The target is RelE, the toxin of a bacterial toxin–antitoxin addiction module, here from Pseudomonadota.

Target sequence: MRVISKKPLREFWQRHPESRPMLEDWFRKASGLSAISFPALRQSFGSADYVDGFTLFDVGGNRYRIAAVVHYDKQRMYVRQVMTHAECDRNDWRKK

The binder is an antibody Fv with these starting sequences: VH: QVQLQESGPGLVKPSQTLSLTCSFSGFSNTTMYHAVGWIRQPSGKGLEWLAYIDDDDDKYYNPSLKSRLTISKDTSKNQVSLKITSVTAADTAVYFCARRRRKPYDYWGQGTLVTVSS VL: DIQMTQSTSSLSASVGDRVTITCRASQRLIYGAAWYQQKPGKAVKLLIYYANVLGSGVPSRFSGSGSGTDYTLTISSLQQEDFATYFCQQSDSIPYTFGQGTKLEIK

The two are predicted to dock like this:
């Protein structure tokens, strides 16, 4: 899928340098994905979950989350936010 | 442990308003990413989705019934209510409430029968 | 509206049988089908969601498969407690429609 964009990942790892290898691995894996449905996406991202119109990805085990909007028909993935697990639990990212 | 229980009037006369209450435990009206919905089943028939209300108080209705449905929640009591106005015999059914999480309804009440009769 | 069609309304089987129940969506599903079990006087139970993910506490003899418009629920070795009515559901768009149900009966 085309991932739009790498910028939120870069901004996050500038604040959290230890996350960079995991986020780059995620970006490479998501960019190579050809899933036409959420079940197909979960074959590659087994911990991916649906929340309120977003797909949540686990990165670095349980350390980081990526919230994205996935357009299966256009094969595009819009990164909305990259966050720590704690930031995700505060639910602020859903309101933006 | 998650449990849901429906309560309703049992018998309602045509043209009146049907009021249903779902009481639940093991999660709350404010539990993140959780919603409570209503599904009904006429005798010997399939399931019909009616509505749900989420933790952000956003409400979603079956378009074919939207003009007659009102869903609301009481966060202090862990209760969700459904009202159906102007009932007819076609509204006779078992009514279920259920928790919506990750899109499926993962926990259901046992249902309550409502009969619309003169 | 997305229609969910279960072409078989009832099915007879014996304990130990492998049982397959099918469901067809009127259009391709992004989130796959969910499957529910209904018994008289009992709460409806979620079996499968996202086409193939097993619900909490659901025995491993239950499995789901399918993609696009065609989905299946399989019971690998039927048990006495599995005689029930089974419904599929889509969650792609409102109204979140169910199939008509397939009643599984003792042969």
């Amino acid at each position: 899928m085309r991932v739009i964009s790498k910028k939120p990942l870069r901004e996050f790892w500038q604040r959290h340098p230890e996350s960079r290898p995991m986020l780059e691995d995620w970006f490479r894996k998501a960019s190579g994905l050809s899933a036409i449905s959420f079940p197909a996406l979960r074959q590659s991202f087994g911990s991916a979950d649906y929340v309120d119109g977003f797909t949540l990805f686990d990165v670095g085990g349980n350390r980081y989350r990526i919230a994205a909007v996935v357009h299966y028909d256009k094969q595009r993935m819009y990164v909305r936010q990259v966050m720590t697990h704690a930031e995700c639990d505060r639910n602020d990212w859903r309101k933006k | 442990q998650v449990q849901l229980q429906e309560s309703g009037p049992g018998l309602v006369k045509p043209s009146q308003t049907l009021s249903l209450t779902c009481s639940f435990s093991g999660f709350s009206n404010t539990t993140m990413y959780h919603a409570v919905g209503w599904i009904r089943q006429p005798s010997g028939k399939g399931l019909e989705w009616l509505a749900y209300i989420d933790d952000d108080d956003d409400k979603y209705y079956n378009p074919s019934l939207k003009s007659r449905l009102t869903i609301s929640k009481d966060t202090s009591k862990n209760q969700v209510s459904l009202k159906i106005t102007s009932v007819t015999a076609a509204d006779t059914a078992v009514y279920f409430c259920a928790r919506r999480r990750r899109k499926p309804y993962d926990y259901w009440g046992q249902g309550t029968l409502v009969t619309v009769s003169s | 509206d997305i229609q969910m069609t279960q072409s078989t309304s009832s099915l007879s089987a014996s304990v130990g049988d492998r049982v397959t129940i099918t469901c067809r969506a009127s259009q391709r599903l992004i989130y796959g089908a969910a499957w529910y079990q209904q018994k008289p006087g009992k709460a409806v139970k979620l079996l499968i969601y996202y086409a193939n993910v097993l619900g909490s506490g659901v025995p491993s003899r239950f499995s789901g498969s399918g993609s696009g418009t065609d989905y299946t629920l399989t019971i690998s070795s039927l048990q006495q407690e599995d005689f029930a009515t089974y419904f599929c559901q889509q969650s792609d768009s409102i109204p979140y429609t169910f199939g008509q149900g397939t009643k599984l009966e003792i042969k």

The site on RelE spans a helix bearing Phe38, Pro39 and Arg42, the strand residues Asp49, Tyr50, Val51 and Phe54, and loop residues including Asp52, Tyr72, Trp93, Arg94 and Lys96. Binder residues are labelled VH or VL and numbered sequentially along each chain. Each design is compared with the reference, meaning the best design so far. All structures and changes in binding come from computation, not experiment.

## Design 1: VL 31 and 50

VL tyrosine 31 goes to proline and VL tyrosine 50 to isoleucine. Both rings rest on target Phe38. The first also meets target Tyr50, while the second lies against target Arg42 and hydrogen-bonds to Asp49.

Predicted binding is much weaker, and the complex cannot be modelled reliably. Removing both rings probably leaves target Phe38 poorly covered.

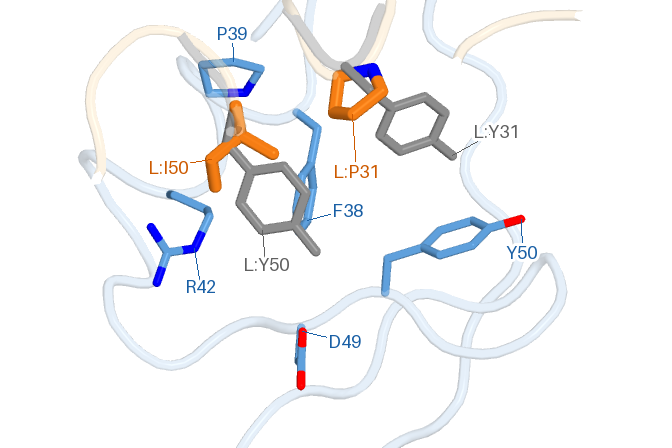
VL tyrosine 31 to proline and tyrosine 50 to isoleucine are laid onto the reference pose, with old side chains gray, new ones orange, and target Phe38, Pro39, Arg42, Asp49 and Tyr50 blue. Throughout, dashed lines are the polar contacts of just the one model drawn; the text counts only contacts that most of the models share.

## Design 2: VL 28 and 51

The replacements are VL arginine 28 to isoleucine and VL alanine 51 to threonine. The arginine hydrogen-bonds to the backbone of target Ile36, and the alanine sits against target Pro39.

The calculation strongly disfavors the pair and yields no dependable structure. Isoleucine cannot supply that hydrogen bond, and the branched threonine may crowd the proline.

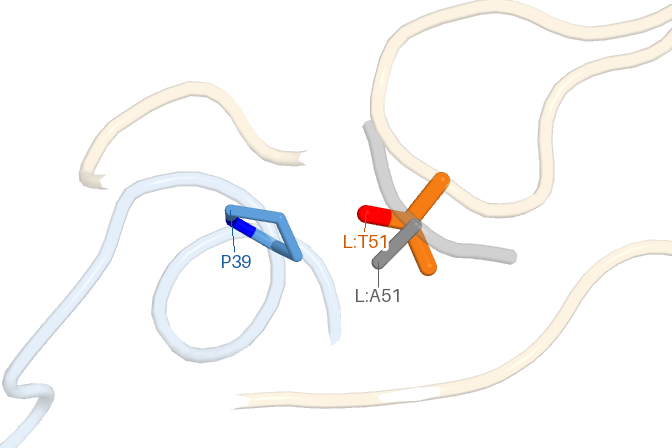
VL alanine 51 to threonine is shown beside target Pro39.

## Design 3: VH 55 and VL 30

This design changes VH aspartate 55 to glutamate and VL isoleucine 30 to methionine. The aspartate forms a salt bridge with target Arg94. The isoleucine contacts target Tyr72 and shares a backbone hydrogen bond with Phe38.

The result is far inferior by the score, and its placement is uncertain. Both replacements preserve chemical character, so length or shape may matter at one or both positions.

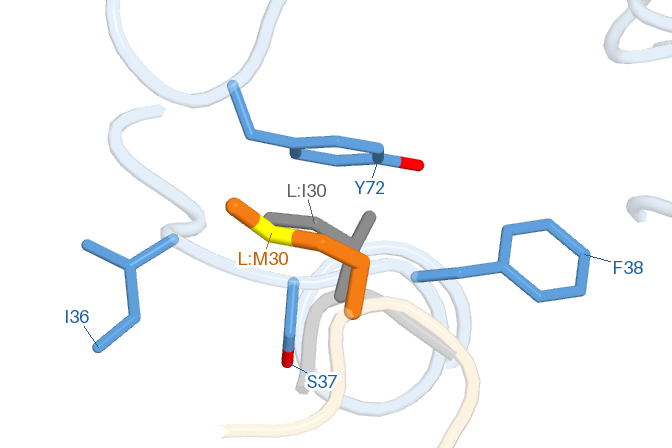
VL isoleucine 30 to methionine appears with target Ile36, Ser37, Phe38 and Tyr72.

## Design 4: VH 56 and VL 50

VH aspartate 56 goes to tryptophan and VL tyrosine 50 to phenylalanine. The aspartate pairs with target Arg94 and Lys95 but lies near the like-charged Asp52. The tyrosine contacts target Phe38, Arg42 and Asp49.

Predicted binding is essentially unchanged, and the reference stays. Tryptophan lies along target Arg94, Lys95 and Lys96, while phenylalanine keeps only Phe38. New packing and reduced repulsion may offset the lost polar bonds.

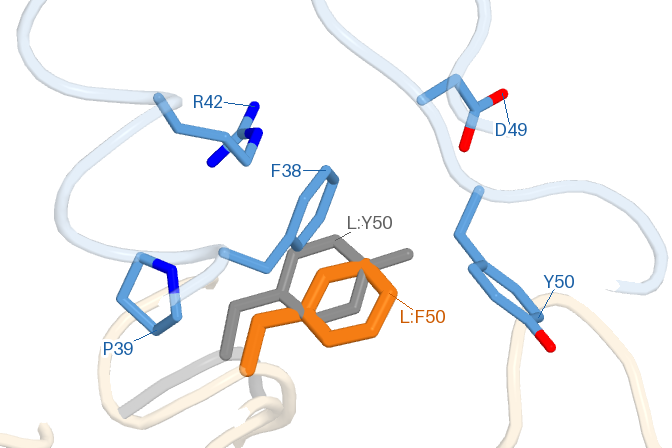
VL tyrosine 50 to phenylalanine is shown with target Phe38, Arg42 and Asp49.

## Design 5: VH 33 and 102

Here VH tyrosine 33 changes to arginine and VH arginine 102 to aspartate. The tyrosine nestles against target Val51, Trp93 and Arg94, and VH Arg102 forms a salt bridge with target Asp49.

Predicted binding is sharply reduced, with no trustworthy model of the complex. Repulsion is a plausible cause, since an acid would face target Asp49 and a base would approach Arg94.

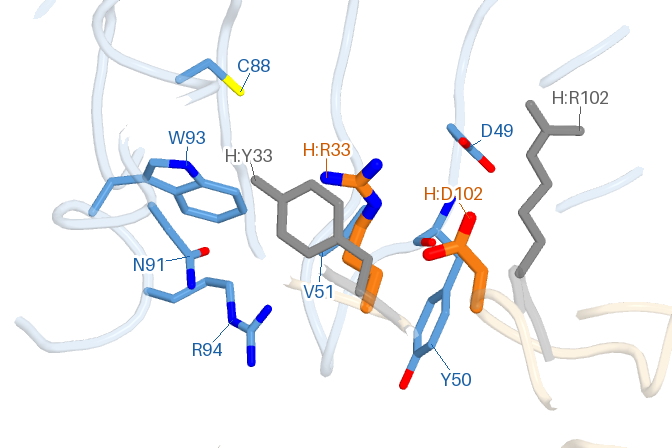
VH tyrosine 33 to arginine and arginine 102 to aspartate are overlaid on the reference pose near target Asp49, Val51, Trp93 and Arg94.

## Design 6: VH 103 and 104

The replacements are VH lysine 103 to arginine and VH proline 104 to alanine. The lysine leans on target Tyr50, while the proline makes no lasting target contact.

By the score, this design is far inferior, and its binding mode is unresolved. Arginine's broader tip may fit poorly, or the loop may shift without proline.

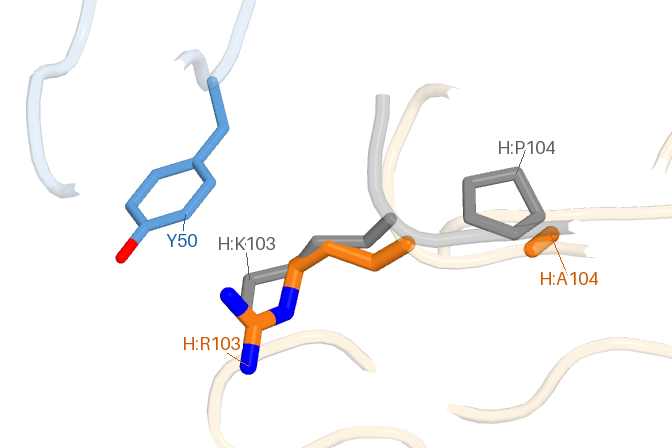
VH lysine 103 to arginine and proline 104 to alanine appear with target Tyr50.

## Design 7: VL 31 and 50

VL tyrosine 31 goes to isoleucine and VL tyrosine 50 to phenylalanine, again altering both rings that meet target Phe38.

Predicted binding is much weaker, and no reliable arrangement emerges. Because the phenylalanine is tolerated in design 4, the likelier cause is VL Ile31, which lacks a flat face for the target's aromatic residues.

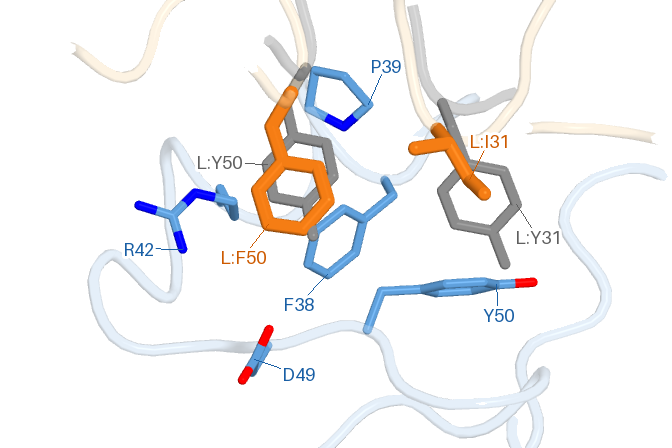
VL tyrosine 31 to isoleucine and tyrosine 50 to phenylalanine are shown with target Phe38, Arg42, Asp49 and Tyr50.

## Design 8: VH 33 and 54

This design changes VH tyrosine 33 to asparagine and VH aspartate 54 to asparagine. The tyrosine contacts target Val51, Trp93 and Arg94, and the aspartate sits close to target Asp52.

The calculation strongly favors the pair, which becomes the reference. VH Asn33 still meets target Val51 and hydrogen-bonds to Asp49 and the Tyr50 backbone. VH Asn54 hydrogen-bonds to target Asp52. Elsewhere, VH Met32 gains target Trp93 and VL Ala51 leaves Pro39. Turning a repulsion into a hydrogen bond probably helps, although the two replacements cannot be credited separately.

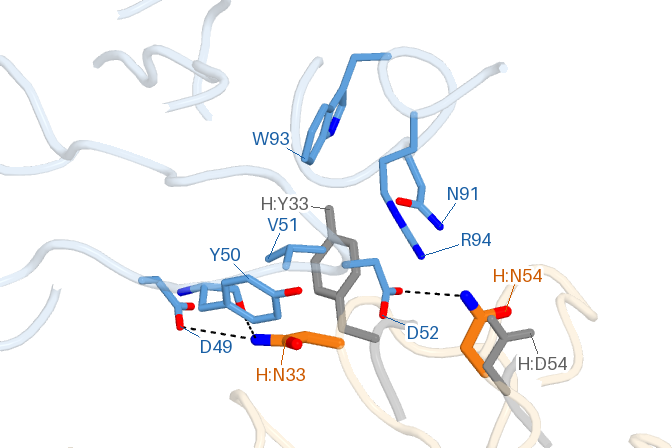
VH tyrosine 33 to asparagine and aspartate 54 to asparagine appear with target Asp49, Tyr50, Val51, Asp52 and Trp93.

## Design 9: VL 31 and 53

VL tyrosine 31 goes to valine and VL valine 53 to glutamate. The tyrosine rests on target Phe38 and Tyr50, whereas VL Val53 only grazes target Arg42.

Predicted binding is greatly reduced, and the new contacts cannot be assigned. Valine may be too small to replace the ring, whatever attraction glutamate offers target Arg42.

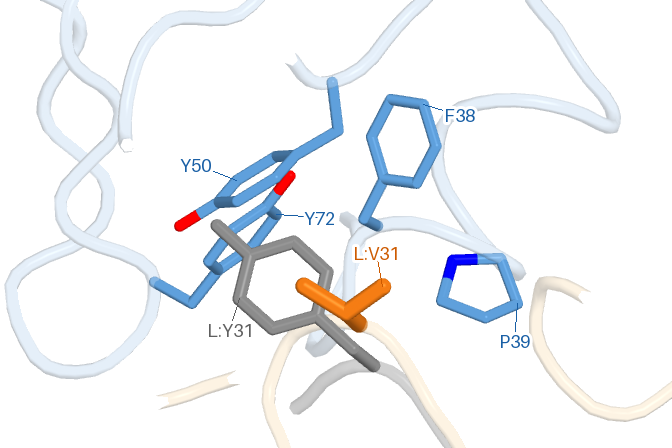
VL tyrosine 31 to valine is shown among target Phe38, Pro39, Tyr50 and Tyr72.

## Design 10: VH 54 and VL 31

The replacements are VH asparagine 54 to arginine and VL tyrosine 31 to methionine. The asparagine bonds to target Asp52, and the tyrosine meets target Phe38 and Tyr50.

This design is far inferior by the score, and the Fv docks differently. Methionine reaches both aromatic residues, but arginine loses the bond and merely brushes target Val51. It may be too long to exploit the nearby acid.

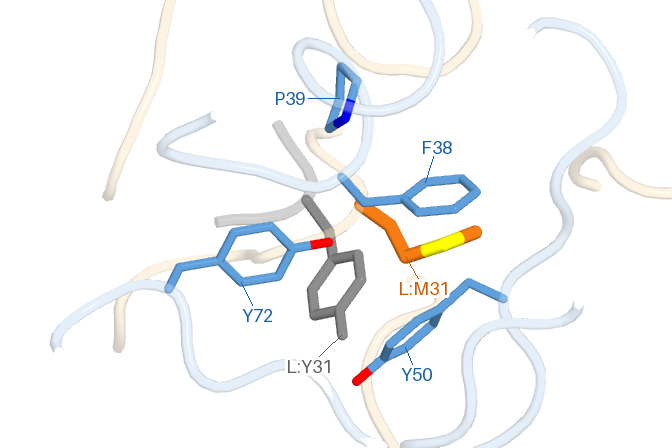
VL tyrosine 31 to methionine appears with target Phe38, Pro39, Tyr50 and Tyr72.

## Design 11: VH 32 and 33

VH methionine 32 changes to glycine and VH asparagine 33 to tyrosine. The methionine touches target Cys88, Asn91, Trp93 and Arg94, while the asparagine engages the target strand from Asp49 to Val51.

Predicted binding is weaker. Glycine makes no steady contact, although tyrosine packs widely and hydrogen-bonds to target Asn91, Trp93 and the Cys88 backbone. VL Tyr50 also gains a bond to target Asp49. These additions apparently do not repay the loss of the methionine's packing and the asparagine's bonds.

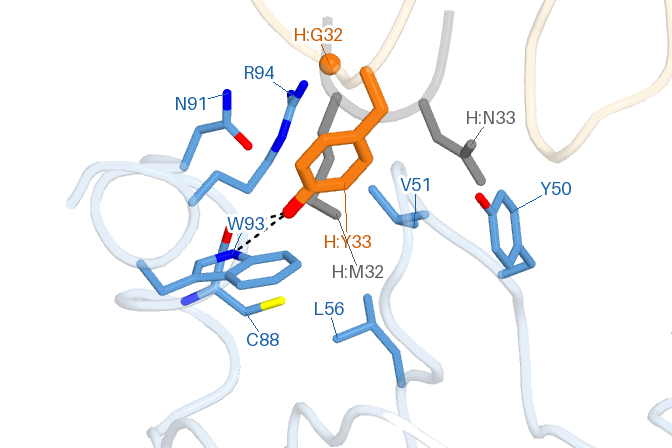
VH methionine 32 to glycine and asparagine 33 to tyrosine are shown with target Val51, Cys88, Asn91, Trp93 and Arg94.

## Design 12: VH 55 and VL 31

VH aspartate 55 goes to serine and VL tyrosine 31 to threonine. The aspartate bonds to target Asn91 and Arg94 near Asp52, and the tyrosine covers target Phe38 and Tyr50.

The pair is heavily disfavored by the calculation, which settles on no clear pose. These small side chains presumably sacrifice both the salt bridge and the aromatic packing.

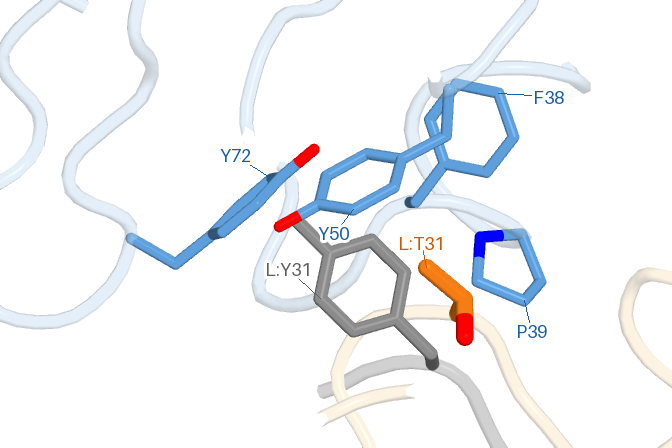
VL tyrosine 31 to threonine is shown near target Phe38, Pro39, Tyr50 and Tyr72.

## Design 13: VH 33 and VL 91

This design changes VH asparagine 33 to glycine and VL serine 91 to leucine. The asparagine touches target Val51 and bonds to Asp49 and the Tyr50 backbone. The serine has no persistent target contact.

Predicted binding is improved, and both replacements enter the reference. Glycine only skims target Val51 and Arg94, and leucine makes no steady contact, so the contacts do not explain the gain. Backbone freedom or packing within the Fv might contribute.

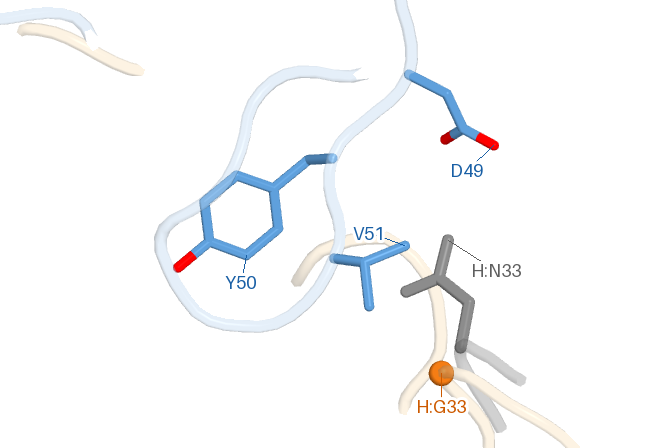
VH asparagine 33 to glycine appears beside target Asp49, Tyr50 and Val51.

## Design 14: VH 33 and 55

The replacements are VH glycine 33 to tyrosine and VH aspartate 55 to tryptophan. The glycine lightly touches target Val51 and Arg94, and the aspartate bonds to target Asn91 and Arg94.

Predicted binding is much weaker. Tyrosine contacts target Val51, Trp93 and Arg94, tryptophan meets Asp92 and Arg94, and VH Asp56 gains a salt bridge to that arginine. However, VH Met32 loses target Val51 and Trp93, and VH Asn54 loses Asp52. The two large rings may displace their neighbors.

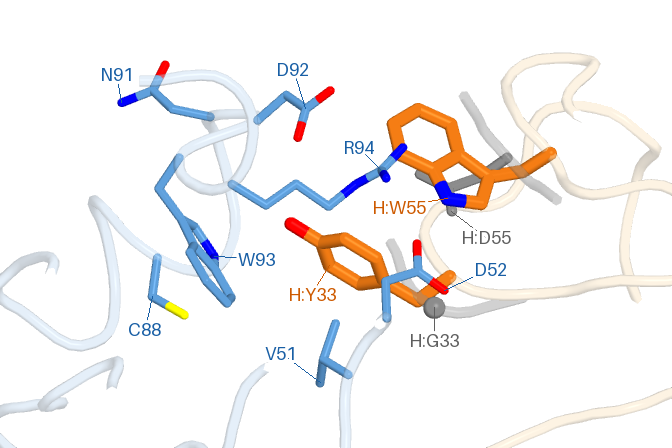
VH glycine 33 to tyrosine and aspartate 55 to tryptophan are shown with target Val51, Asp52, Asp92, Trp93 and Arg94.

## Design 15: VH 55 and 104

VH aspartate 55 goes to tryptophan and VH proline 104 to alanine. The aspartate bonds to target Asn91 and Arg94 but sits near the acidic Asp52. The proline has no regular target partner.

This design is superior by the score and becomes the reference. Tryptophan hydrogen-bonds to target Asp52 and lies against Arg94, while alanine makes no steady contact. VH Met32 and the like-charged VH Asp56 approach target Asp52, and VL Tyr50 bonds to target Asp49. Comparison with design 14 suggests that tryptophan fits when VH 33 is small, though the alanine may also contribute.

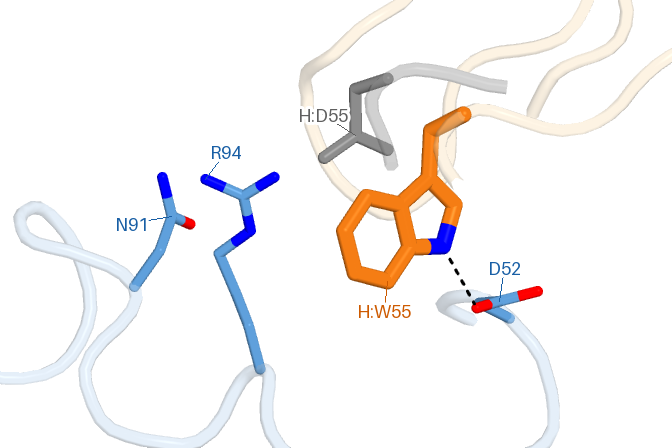
VH aspartate 55 to tryptophan appears with target Asp52, Asn91 and Arg94.

## Design 16: VH 102 and VL 31

Here VH arginine 102 changes to lysine and VL tyrosine 31 to serine. The arginine pairs with target Asp49, and the tyrosine lies on target Phe38 and Tyr50.

The calculation strongly disfavors this design and leaves its geometry uncertain. Lysine retains the charge, making the missing ring the likelier cause, though arginine's shape may matter too.

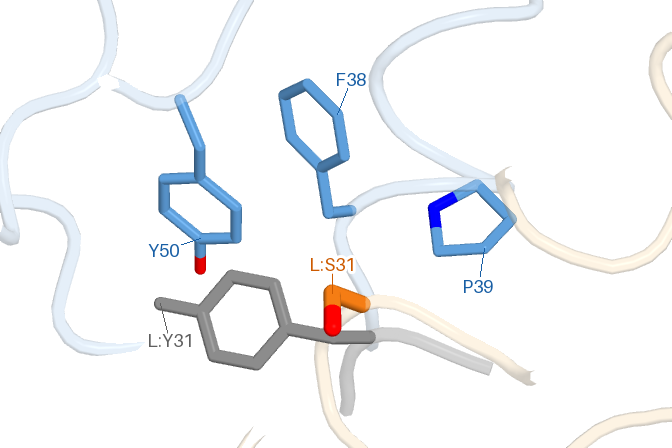
VL tyrosine 31 to serine is shown with target Phe38, Pro39 and Tyr50.

## Design 17: VH 30 and 102

VH threonine 30 goes to serine and VH arginine 102 to tyrosine. The threonine makes no lasting target contact, while the arginine forms the salt bridge to target Asp49.

Predicted binding is greatly reduced. Tyrosine still touches that aspartate but cannot pair with its charge, and VH Met32 loses target Asp52. The missing salt bridge is the simplest explanation.

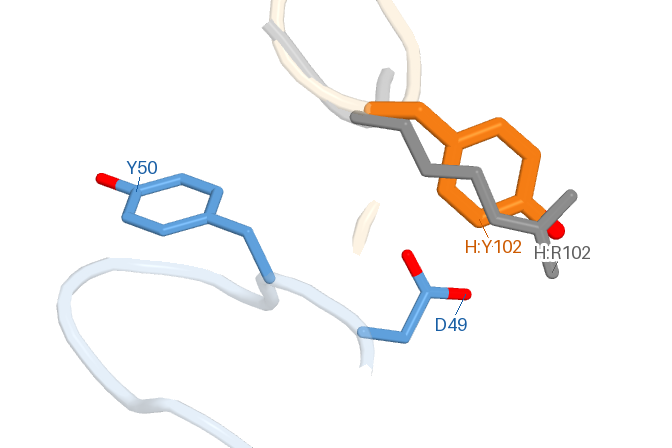
VH arginine 102 to tyrosine appears beside target Asp49 and Tyr50.

## Design 18: VH 103 and VL 31

The replacements are VH lysine 103 to tyrosine and VL tyrosine 31 to isoleucine. Both original residues contact target Tyr50, and VL Tyr31 also covers target Phe38.

Predicted binding is far weaker. VH Tyr103 keeps target Tyr50 and bonds to the Gly53 backbone, and VH Trp55 gains target Asn91. Yet VL Ile31 misses target Phe38, and VH Met32 loses target Asp52 and Arg94. The lost packing probably outweighs the additions.

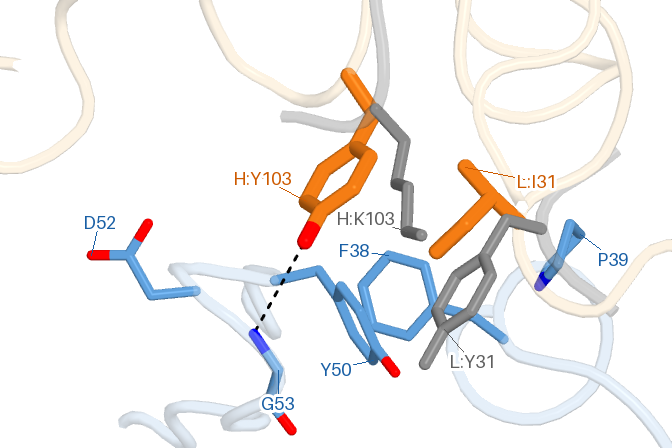
VH lysine 103 to tyrosine and VL tyrosine 31 to isoleucine are shown with target Phe38, Tyr50, Asp52 and Gly53.

## What the predictions favor

Design 15 is the best overall, with much stronger predicted binding than the start. It carries VH Gly33, Asn54, Trp55 and Ala104, together with VL Leu91.

Final sequences: VH: QVQLQESGPGLVKPSQTLSLTCSFSGFSNTTMGHAVGWIRQPSGKGLEWLAYINWDDDKYYNPSLKSRLTISKDTSKNQVSLKITSVTAADTAVYFCARRRRKAYDYWGQGTLVTVSS VL: DIQMTQSTSSLSASVGDRVTITCRASQRLIYGAAWYQQKPGKAVKLLIYYANVLGSGVPSRFSGSGSGTDYTLTISSLQQEDFATYFCQQLDSIPYTFGQGTKLEIK

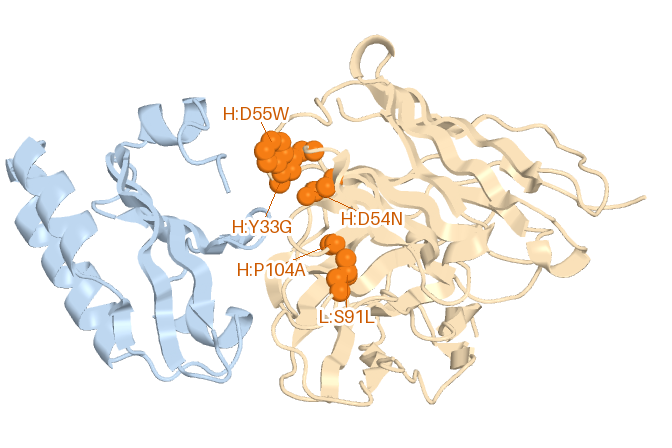
The final complex shows the target in pale blue and the binder in pale orange, with side chains that differ from the start as orange spheres.

Around target Phe38 and Tyr50, the predictions favor aromatic rings at VL 31 and 50, flanked by VL Ile30 and the small Ala51. Every design lacking VL Tyr31 fares much worse, although each includes a second replacement. Along the strand, they favor VH Arg102 opposite target Asp49 and VH Lys103 against target Tyr50.

Near target Asp52, neutral hydrogen-bond donors are preferred, namely VH Asn54 and Trp55, the latter also covering target Arg94. The flexible, hydrophobic VH Met32 spreads across target Val51, Phe54 and Trp93, apparently helped by a small neighbor at VH 33. The calculations argue against removing the ring at VL 31, losing the positive charge at VH 102, or placing bulky rings at VH 33 and 55 together.